# Side-chain edits in a minibinder against a bacterial nucleotidyltransferase domain

Target sequence: MDALDVVLRELRPILQARRARAAYLIGSRARGTAHSTSDIDLIIVAESERPVVERFKDYLAAIVASPVGVDLLVYTPDEFDRMVAEKQPFLAHALDGAKLVYEG

Starting binder sequence: MIKLKKEYIFNSKKDLEKIFKIIDFFLKNKPDYKKLLKDYIKKNPVIVIILVYEVDGKNLYKATFLEGPYPLAQQFSFDPSVEKILNQ

This is the structural model for those sequences.
């Protein structure tokens, strides 16, 4: 079973329960330059009551299920939309070649 | 069970060299992102928060790089050798 398949299987019910707007696969796996052991890099767009550094806790089941490292950034819709509008360089870099893997 | 054990906070205005070592540690396998982040931090104030969690008897190290309220990068490691950087 592919590591991304494992992570997405665990992640999808969490995204549904939280009514996430979107999740994007980014990084080497999205660009097609990954090895089987490469990290899985994800951006999640969903509302959260948590401070930014704690938002990952809601997705921990997917992180711990992964056979490879997972880098997971959670933006609220307002944060994401603002960063896109401002052409924030890290989000612009991340989204170049990104693949939509969940849409609410 | 996950339990927060320790927190480190670094500011790019004061701790730039340590932050670069932290970037080298967490982003060693992502050279383009590493370069982008280092170049950005030279020009823009960034806060780095390292949280150490205990997960099933092991330490999980989580680095978050923030510009104001927005995360620029977030990386995880179970490798305790990062503590050599954090405790200096």
């Amino acid at each position: 079973m592919d590591a991304l398949d494992v992570v997405l299987r665990e992640l999808r019910p969490i995204l549904q329960a939280r009514r996430a707007r979107a999740a994007y696969l980014i990084g080497s796996r999205a660009r097609g330059t990954a090895h089987s052991t490469s990290d899985i890099d994800l951006i999640i767009v969903a509302e959260s009551e948590r401070p930014v550094v704690e938002r990952f806790k809601d997705y921990l089941a997917a992180i711990v299920a992964s056979p490879v490292g997972v880098d997971l950034l959670v933006y609220t819709p307002d944060e994401f939309d603002r960063m896109v509008a401002e052409k924030q360089p890290f989000l612009a870099h991340a989204l170049d070649g990104a693949k939509l893997v969940y849409e609410g | 069970m996950i339990k927060l054990k320790k927190e480190y906070i670094f500011n790019s205005k004061k701790d730039l060299e340590k932050i670069f070592k932290i970037i080298d540690f967490f982003l060693k396998n992502k050279p383009d992102y590493k370069k982008l982040l280092k170049d950005y931090i030279k020009k823009n104030p960034v806060i780095v928060i390292i949280l150490v969690y205990e997960v099933d008897g092991k330490n999980l190290y989580k680095a978050t790089f923030l510009e104001g309220p927005y995360p620029l990068a977030q990386q995880f490691s179970f490798d305790p050798s990062v503590e050599k950087i954090l405790n200096q």

The target is a bacterial polymerase beta nucleotidyltransferase domain-containing protein, and the binder has 88 residues. The site includes target helix residues V52, V53, F56, L60, F90 and H93, a strand running through D71, L73 and Y75, and the nearby acids D39 and D41. The binder meets it with four strands, its second helix and a loop.

All structures and binding effects described here are predicted by computation, not measured in a laboratory. Each variant edits the best binder so far, called the incumbent, and is compared with it.

## 1. L36->I and K62->R

Together, L36->I and K62->R are predicted to be tolerated, without gain, and the starting design remains the incumbent. In helix 2, binder I36 touches target F90 and H93 as leucine does. In strand 3, binder R62 stays against target F56 but lacks lysine's hydrogen bond to the target V53 backbone, suggesting that this bond is dispensable.

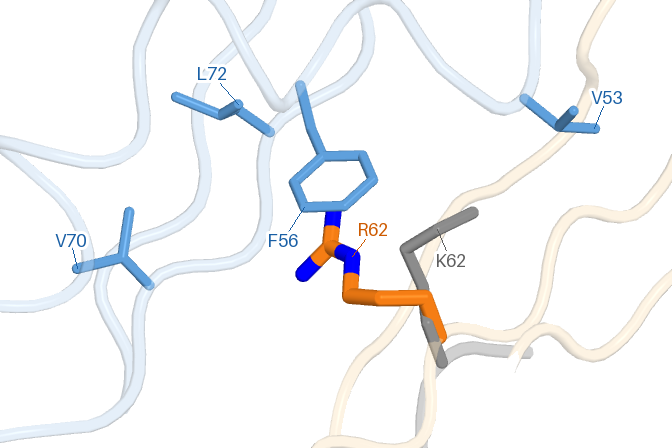
Binder K62->R near target V53 and F56, with the old side chain gray, the new one orange and target residues blue. Throughout, dashed lines are the polar contacts of just the one model drawn; some don't hold up in repeat predictions, and the text doesn't count them.

## 2. I2->L and E67->Y

With I2->L and E67->Y, predicted affinity is essentially unchanged, and neither edit is kept. Binder L2, in strand 1, preserves the hydrophobic contact with target F56 and L60 and adds K57. In strand 3, binder E67 only grazes target Q88, and tyrosine finds no lasting partner, so little appears to be at stake.

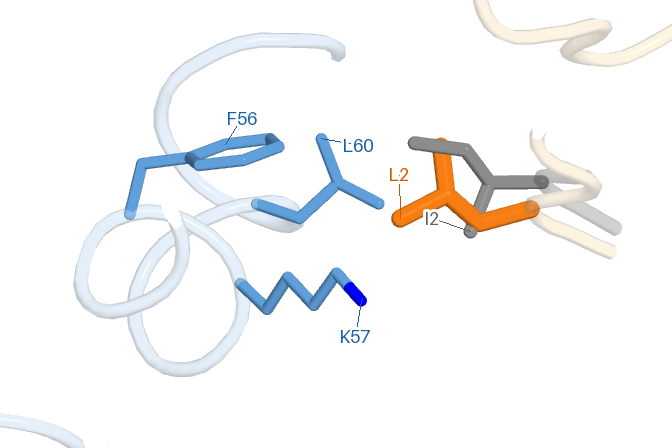
Binder I2->L beside target F56, K57 and L60.

## 3. L72->W and A73->P

The pair L72->W and A73->P is computed to be unfavorable and is discarded. In the incumbent's strand 4, L72 rests against target F90 and A73 brushes target L73. The variant yields no reliable bound arrangement to inspect. Tryptophan may be too bulky, or proline, lacking a backbone NH, may disrupt the strand.

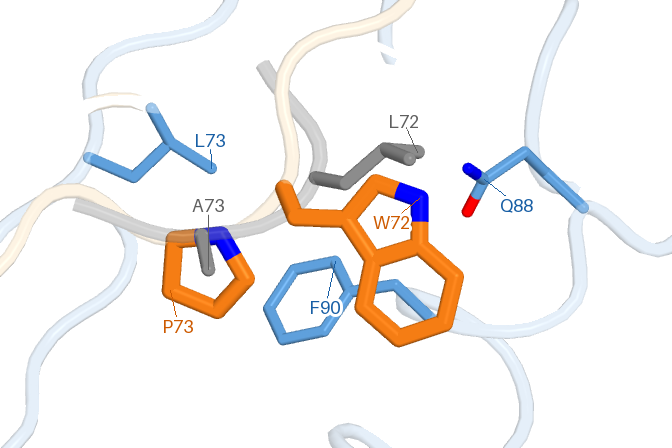
Binder L72->W and A73->P with target L73, Q88 and F90.

## 4. L51->Q and F76->K

Combining L51->Q and F76->K is predicted to be advantageous, and this variant becomes the incumbent. Binder Q51, in strand 2, retains leucine's contact with target V53. In strand 4, binder position 76 leaves target F56 and lightly touches target V70 and D71. Lysine might suit that acidic neighborhood, but these sparse contacts do not explain the gain.

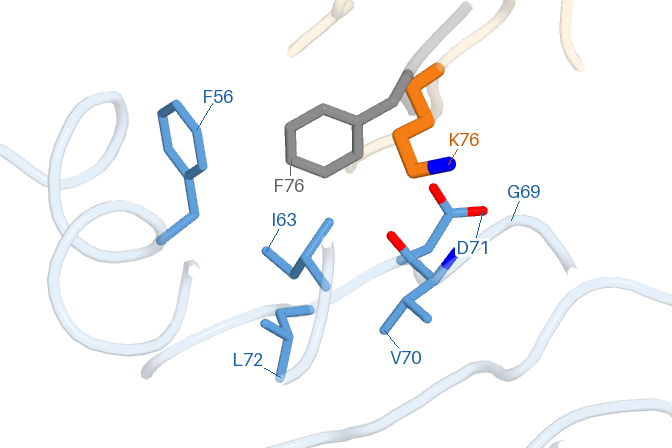
Binder F76->K among target F56, V70 and D71.

## 5. Y33->F and K62->V

Predicted affinity increases with Y33->F and K62->V, and both are carried forward. Binder F33, in helix 2, keeps target F90 but loses H93. Binder V62 gives up the bond to the target V53 backbone while still touching F56, plausibly a good match for a nonpolar, strand-favoring residue.

Elsewhere, binder Q74 exchanges contact with target L73 for a hydrogen bond to that same V53 backbone. Binder K76 reaches target I63, and binder K30 regains a salt bridge with target D39. Neither edit can be credited alone.

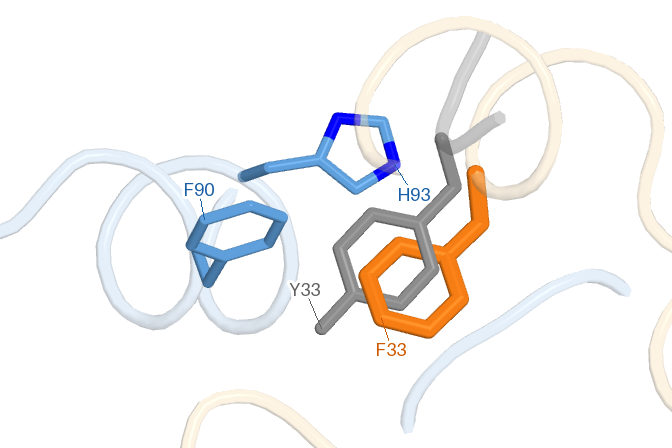
Binder Y33->F beside target F90 and H93.

## 6. I2->V and F78->Y

The edits I2->V and F78->Y are computed to be neutral, leaving the incumbent in place. The shorter binder V2 holds target L60 but no longer reaches F56 or K57, while binder Y78, in a loop, newly skims target V64. Position 2 seems accommodating toward aliphatic residues.

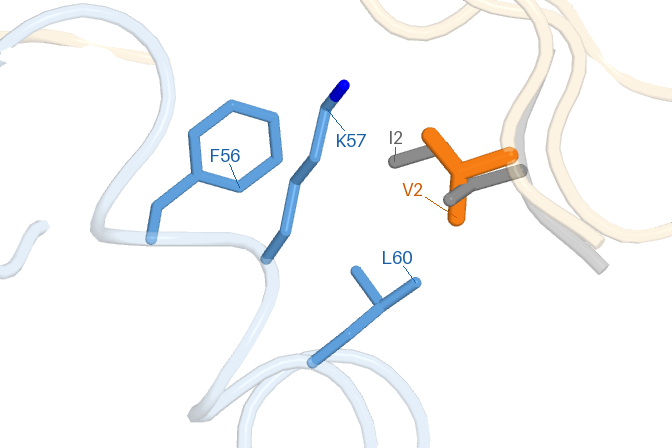
Binder I2->V with target F56, K57 and L60.

## 7. D32->W and Q74->I

Introducing D32->W and Q74->I is predicted to be severely damaging, so both are dropped. Binder W32, in helix 2, lies against target H93, which aspartate scarcely reaches. Binder I74 touches target L72 and L73 but cannot replace glutamine's hydrogen bond to the target V53 backbone. The added nonpolar contact may be poor compensation for that bond.

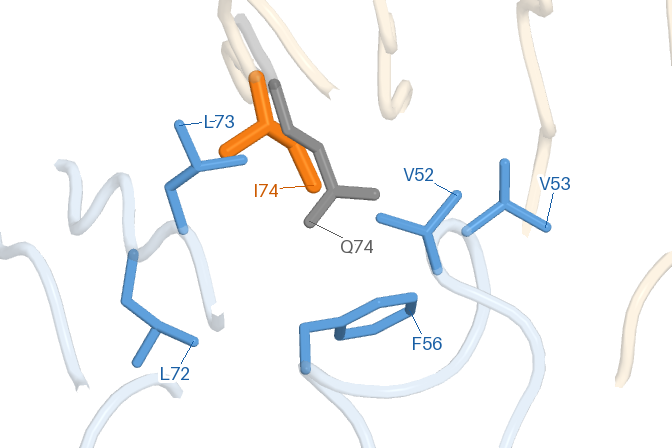
Binder Q74->I near target V53, L72 and L73.

## 8. L37->M and L72->Y

Predicted affinity decreases with L37->M and L72->Y, and the incumbent stands. Both binder positions, in helix 2 and strand 4 respectively, contact target F90 before and after. The contacts leave the loss unexplained, although leucine's compact, branched shape may fit that ring better.

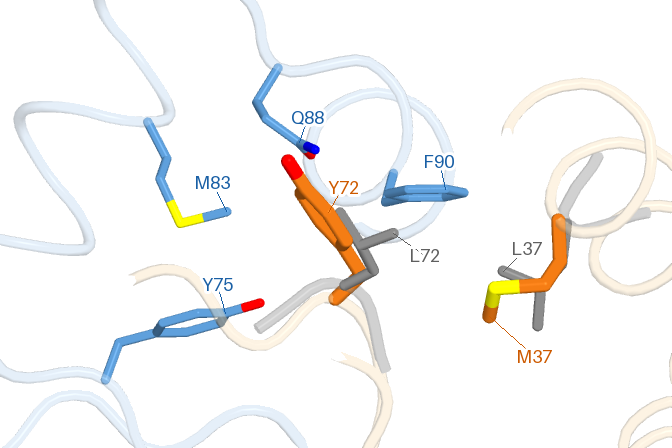
Binder L72->Y and L37->M around target M83, Q88 and F90.

## 9. P71->V and Q74->V

The strand 4 edits P71->V and Q74->V are computed to be strongly unfavorable and are not retained. Binder V71 keeps contact with target V52 and L73 and the backbone hydrogen bond to target Y75, but loses proline's packing against Y75. Binder V74 touches target L73 and, like isoleucine, forfeits the V53 backbone bond. A new hydrogen bond from binder Y70 to target E86 evidently does not compensate.

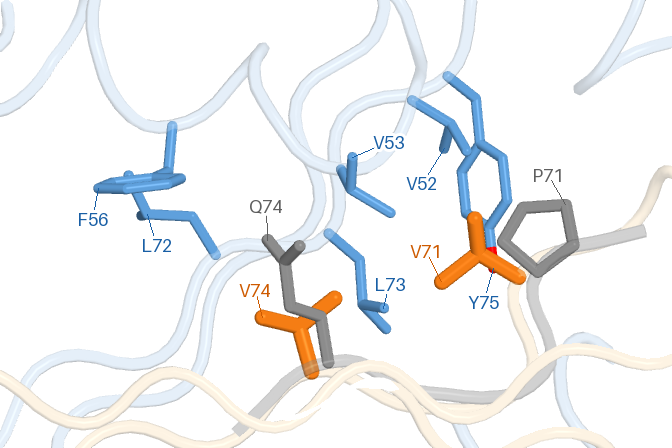
Binder P71->V and Q74->V with target V52, V53, L73 and Y75.

## 10. F33->A and L36->H

In helix 2, F33->A with L36->H is computed to be favorable, giving a new incumbent. Binder A33 withdraws from the target, while binder H36 maintains contact with target F90 and H93. Binder Y40 and E67 gain hydrogen bonds to target Q88, and binder Q74 meets target F56. Removing the large ring may let the interface settle differently, though histidine could equally be responsible.

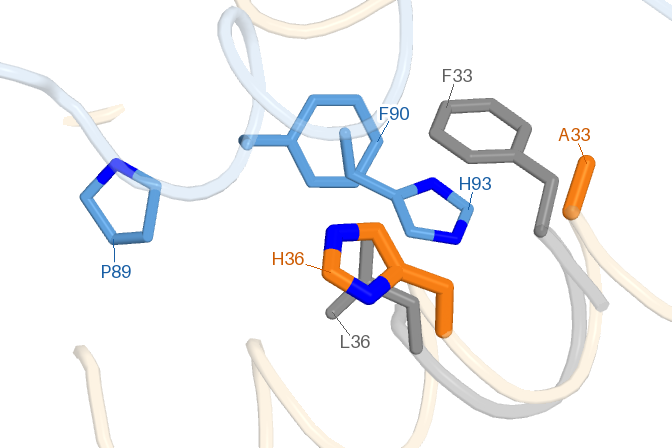
Binder L36->H and F33->A beside target P89, F90 and H93.

## 11. Y70->L and P71->V

Predicted affinity decreases sharply with Y70->L and P71->V, which are rejected. In strand 4, binder Y70 lies against target R82 and M83 and hydrogen-bonds to E86; leucine, shorter and without a hydroxyl, touches only Q88. Binder V71 again loses packing against target Y75. Binder Y40 also releases target Q88, and binder I49 and Q51 leave target V53, suggesting a wider disturbance.

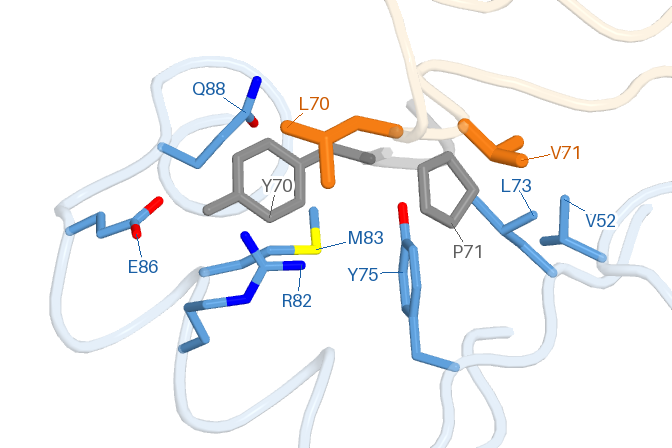
Binder P71->V and Y70->L with target Y75, R82, M83 and E86.

## 12. I49->W and Q74->W

The variant carrying I49->W and Q74->W is predicted to be damaging and is set aside. Binder W49, in strand 2, still touches target V53. Binder W74 contacts target F56, D71 and L72 but loses the V53 backbone bond. Its bulk may also displace neighbors: binder Q75 leaves target D71, and binder K76 loses both target F56 and its backbone bond to D71.

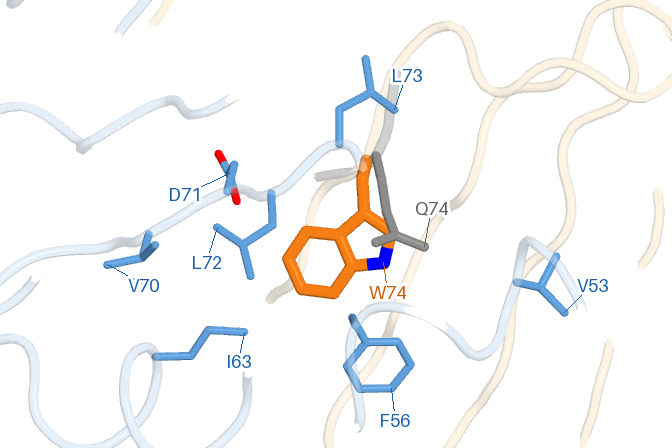
Binder Q74->W among target V53, F56, D71 and L72.

## 13. K30->R and L72->S

Pairing K30->R with L72->S is computed to be unfavorable, so the incumbent is unchanged. In its loop, binder R30 keeps salt bridges with target D41 and D71 but not D39. Binder S72 still touches target F90, with less nonpolar surface to offer, while binder L37 loses F90 and binder H36 loses target H93. Either the acidic or the aromatic patch could account for the decline.

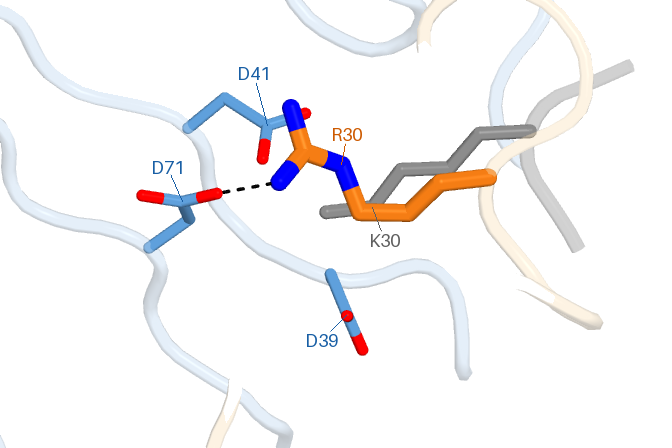
Binder K30->R facing target D39, D41 and D71.

## 14. D32->Q and I49->L

With D32->Q and I49->L, predicted affinity decreases, and neither edit survives. Binder D32 hydrogen-bonds to target H93 in this incumbent, whereas glutamine bonds to target R31. Binder L49 stays on target V53, but binder Q51 loses it. Isoleucine's branching close to the backbone may better support strand 2.

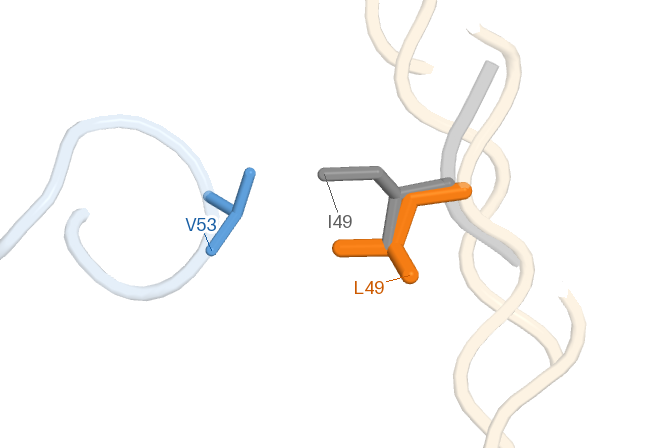
Binder I49->L next to target V53.

## 15. V55->I and P71->V

The combination of V55->I and P71->V is predicted to be damaging and is not adopted. Binder I55, in strand 2, turns a glancing contact with target L60 into a fuller one. However, binder V71 again lacks packing against target Y75, binder I49 leaves target V53, and both hydrogen bonds to target Q88 disappear. Proline's rigid ring may help position the surrounding interface.

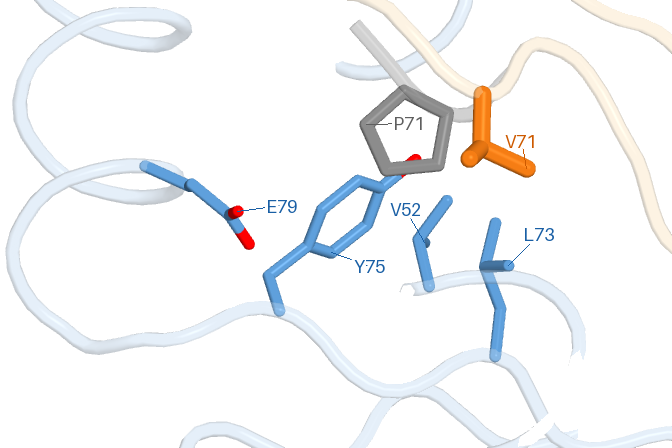
Binder P71->V with target V52, L73 and Y75.

## 16. K30->P and Q51->D

Finally, K30->P with Q51->D is computed to be unfavorable, and the incumbent holds. Uncharged binder P30 touches target S28 and abandons the salt bridges with D39, D41 and D71. Binder D51 hardly reaches target V53, which binder I49 also loses. Removing a positive charge beside acids and adding a negative one beside valine are both plausible costs.

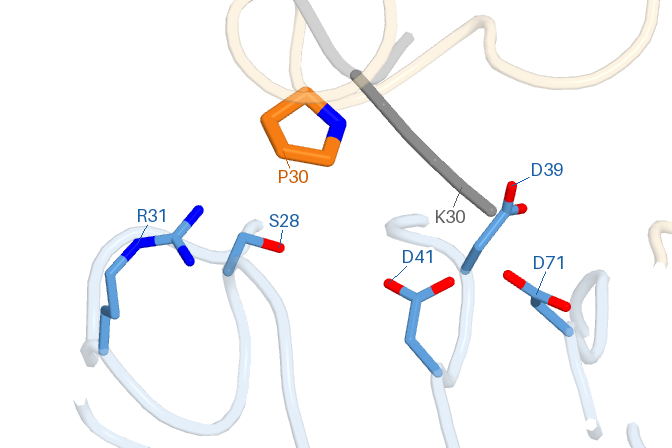
Binder K30->P near target S28, D39, D41 and D71.

## What the target asks of a binder

The best design is variant 10, carrying Y33->A, L36->H, L51->Q, K62->V and F76->K. It is computed to be far more favorable than the start, with a confidently predicted interface.

Final binder sequence: MIKLKKEYIFNSKKDLEKIFKIIDFFLKNKPDAKKHLKDYIKKNPVIVIIQVYEVDGKNLYVATFLEGPYPLAQQKSFDPSVEKILNQ

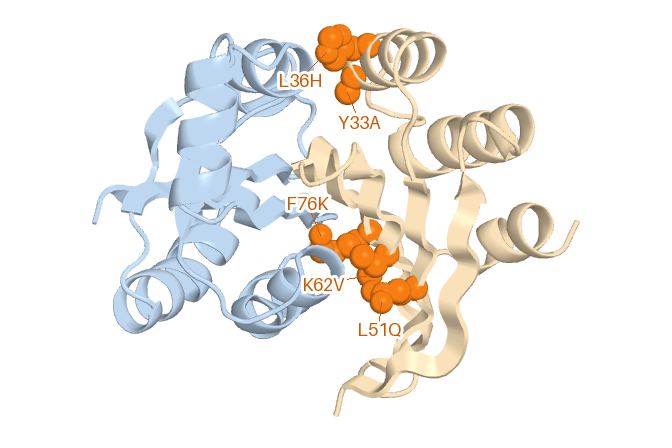
The final complex, with the target pale blue, the binder pale orange and side chains that differ from the start as orange spheres.

Because edits came in pairs, preferences at individual positions are inferences. The predictions favor a binder anchored by strand 4: tyrosine at 70 for target R82, M83 and E86, proline at 71 against target V52, L73 and Y75, leucine at 72 on target F90, and glutamine at 74 bonding to the target V53 backbone. Binder K76 adds packing against target F56 and I63 and hydrogen bonds along the target strand.

Around this core, they favor lysine at binder position 30 for the three target aspartates, and binder D32, H36, L37 and Y40 around target Q88, F90 and H93. Binder I49, Q51 and T64 cover target V53, while binder Y53 and V62 meet target F56. Binder position 33 can be small, and position 2 accepts several aliphatic residues.

The predictions argue against hydrophobic replacements for binder Q74, valine at 71, aromatic residues or serine at 72, and loss of the charge at 30. Extra nonpolar contact is not expected to help when it costs a well-placed hydrogen bond or disturbs neighboring contacts.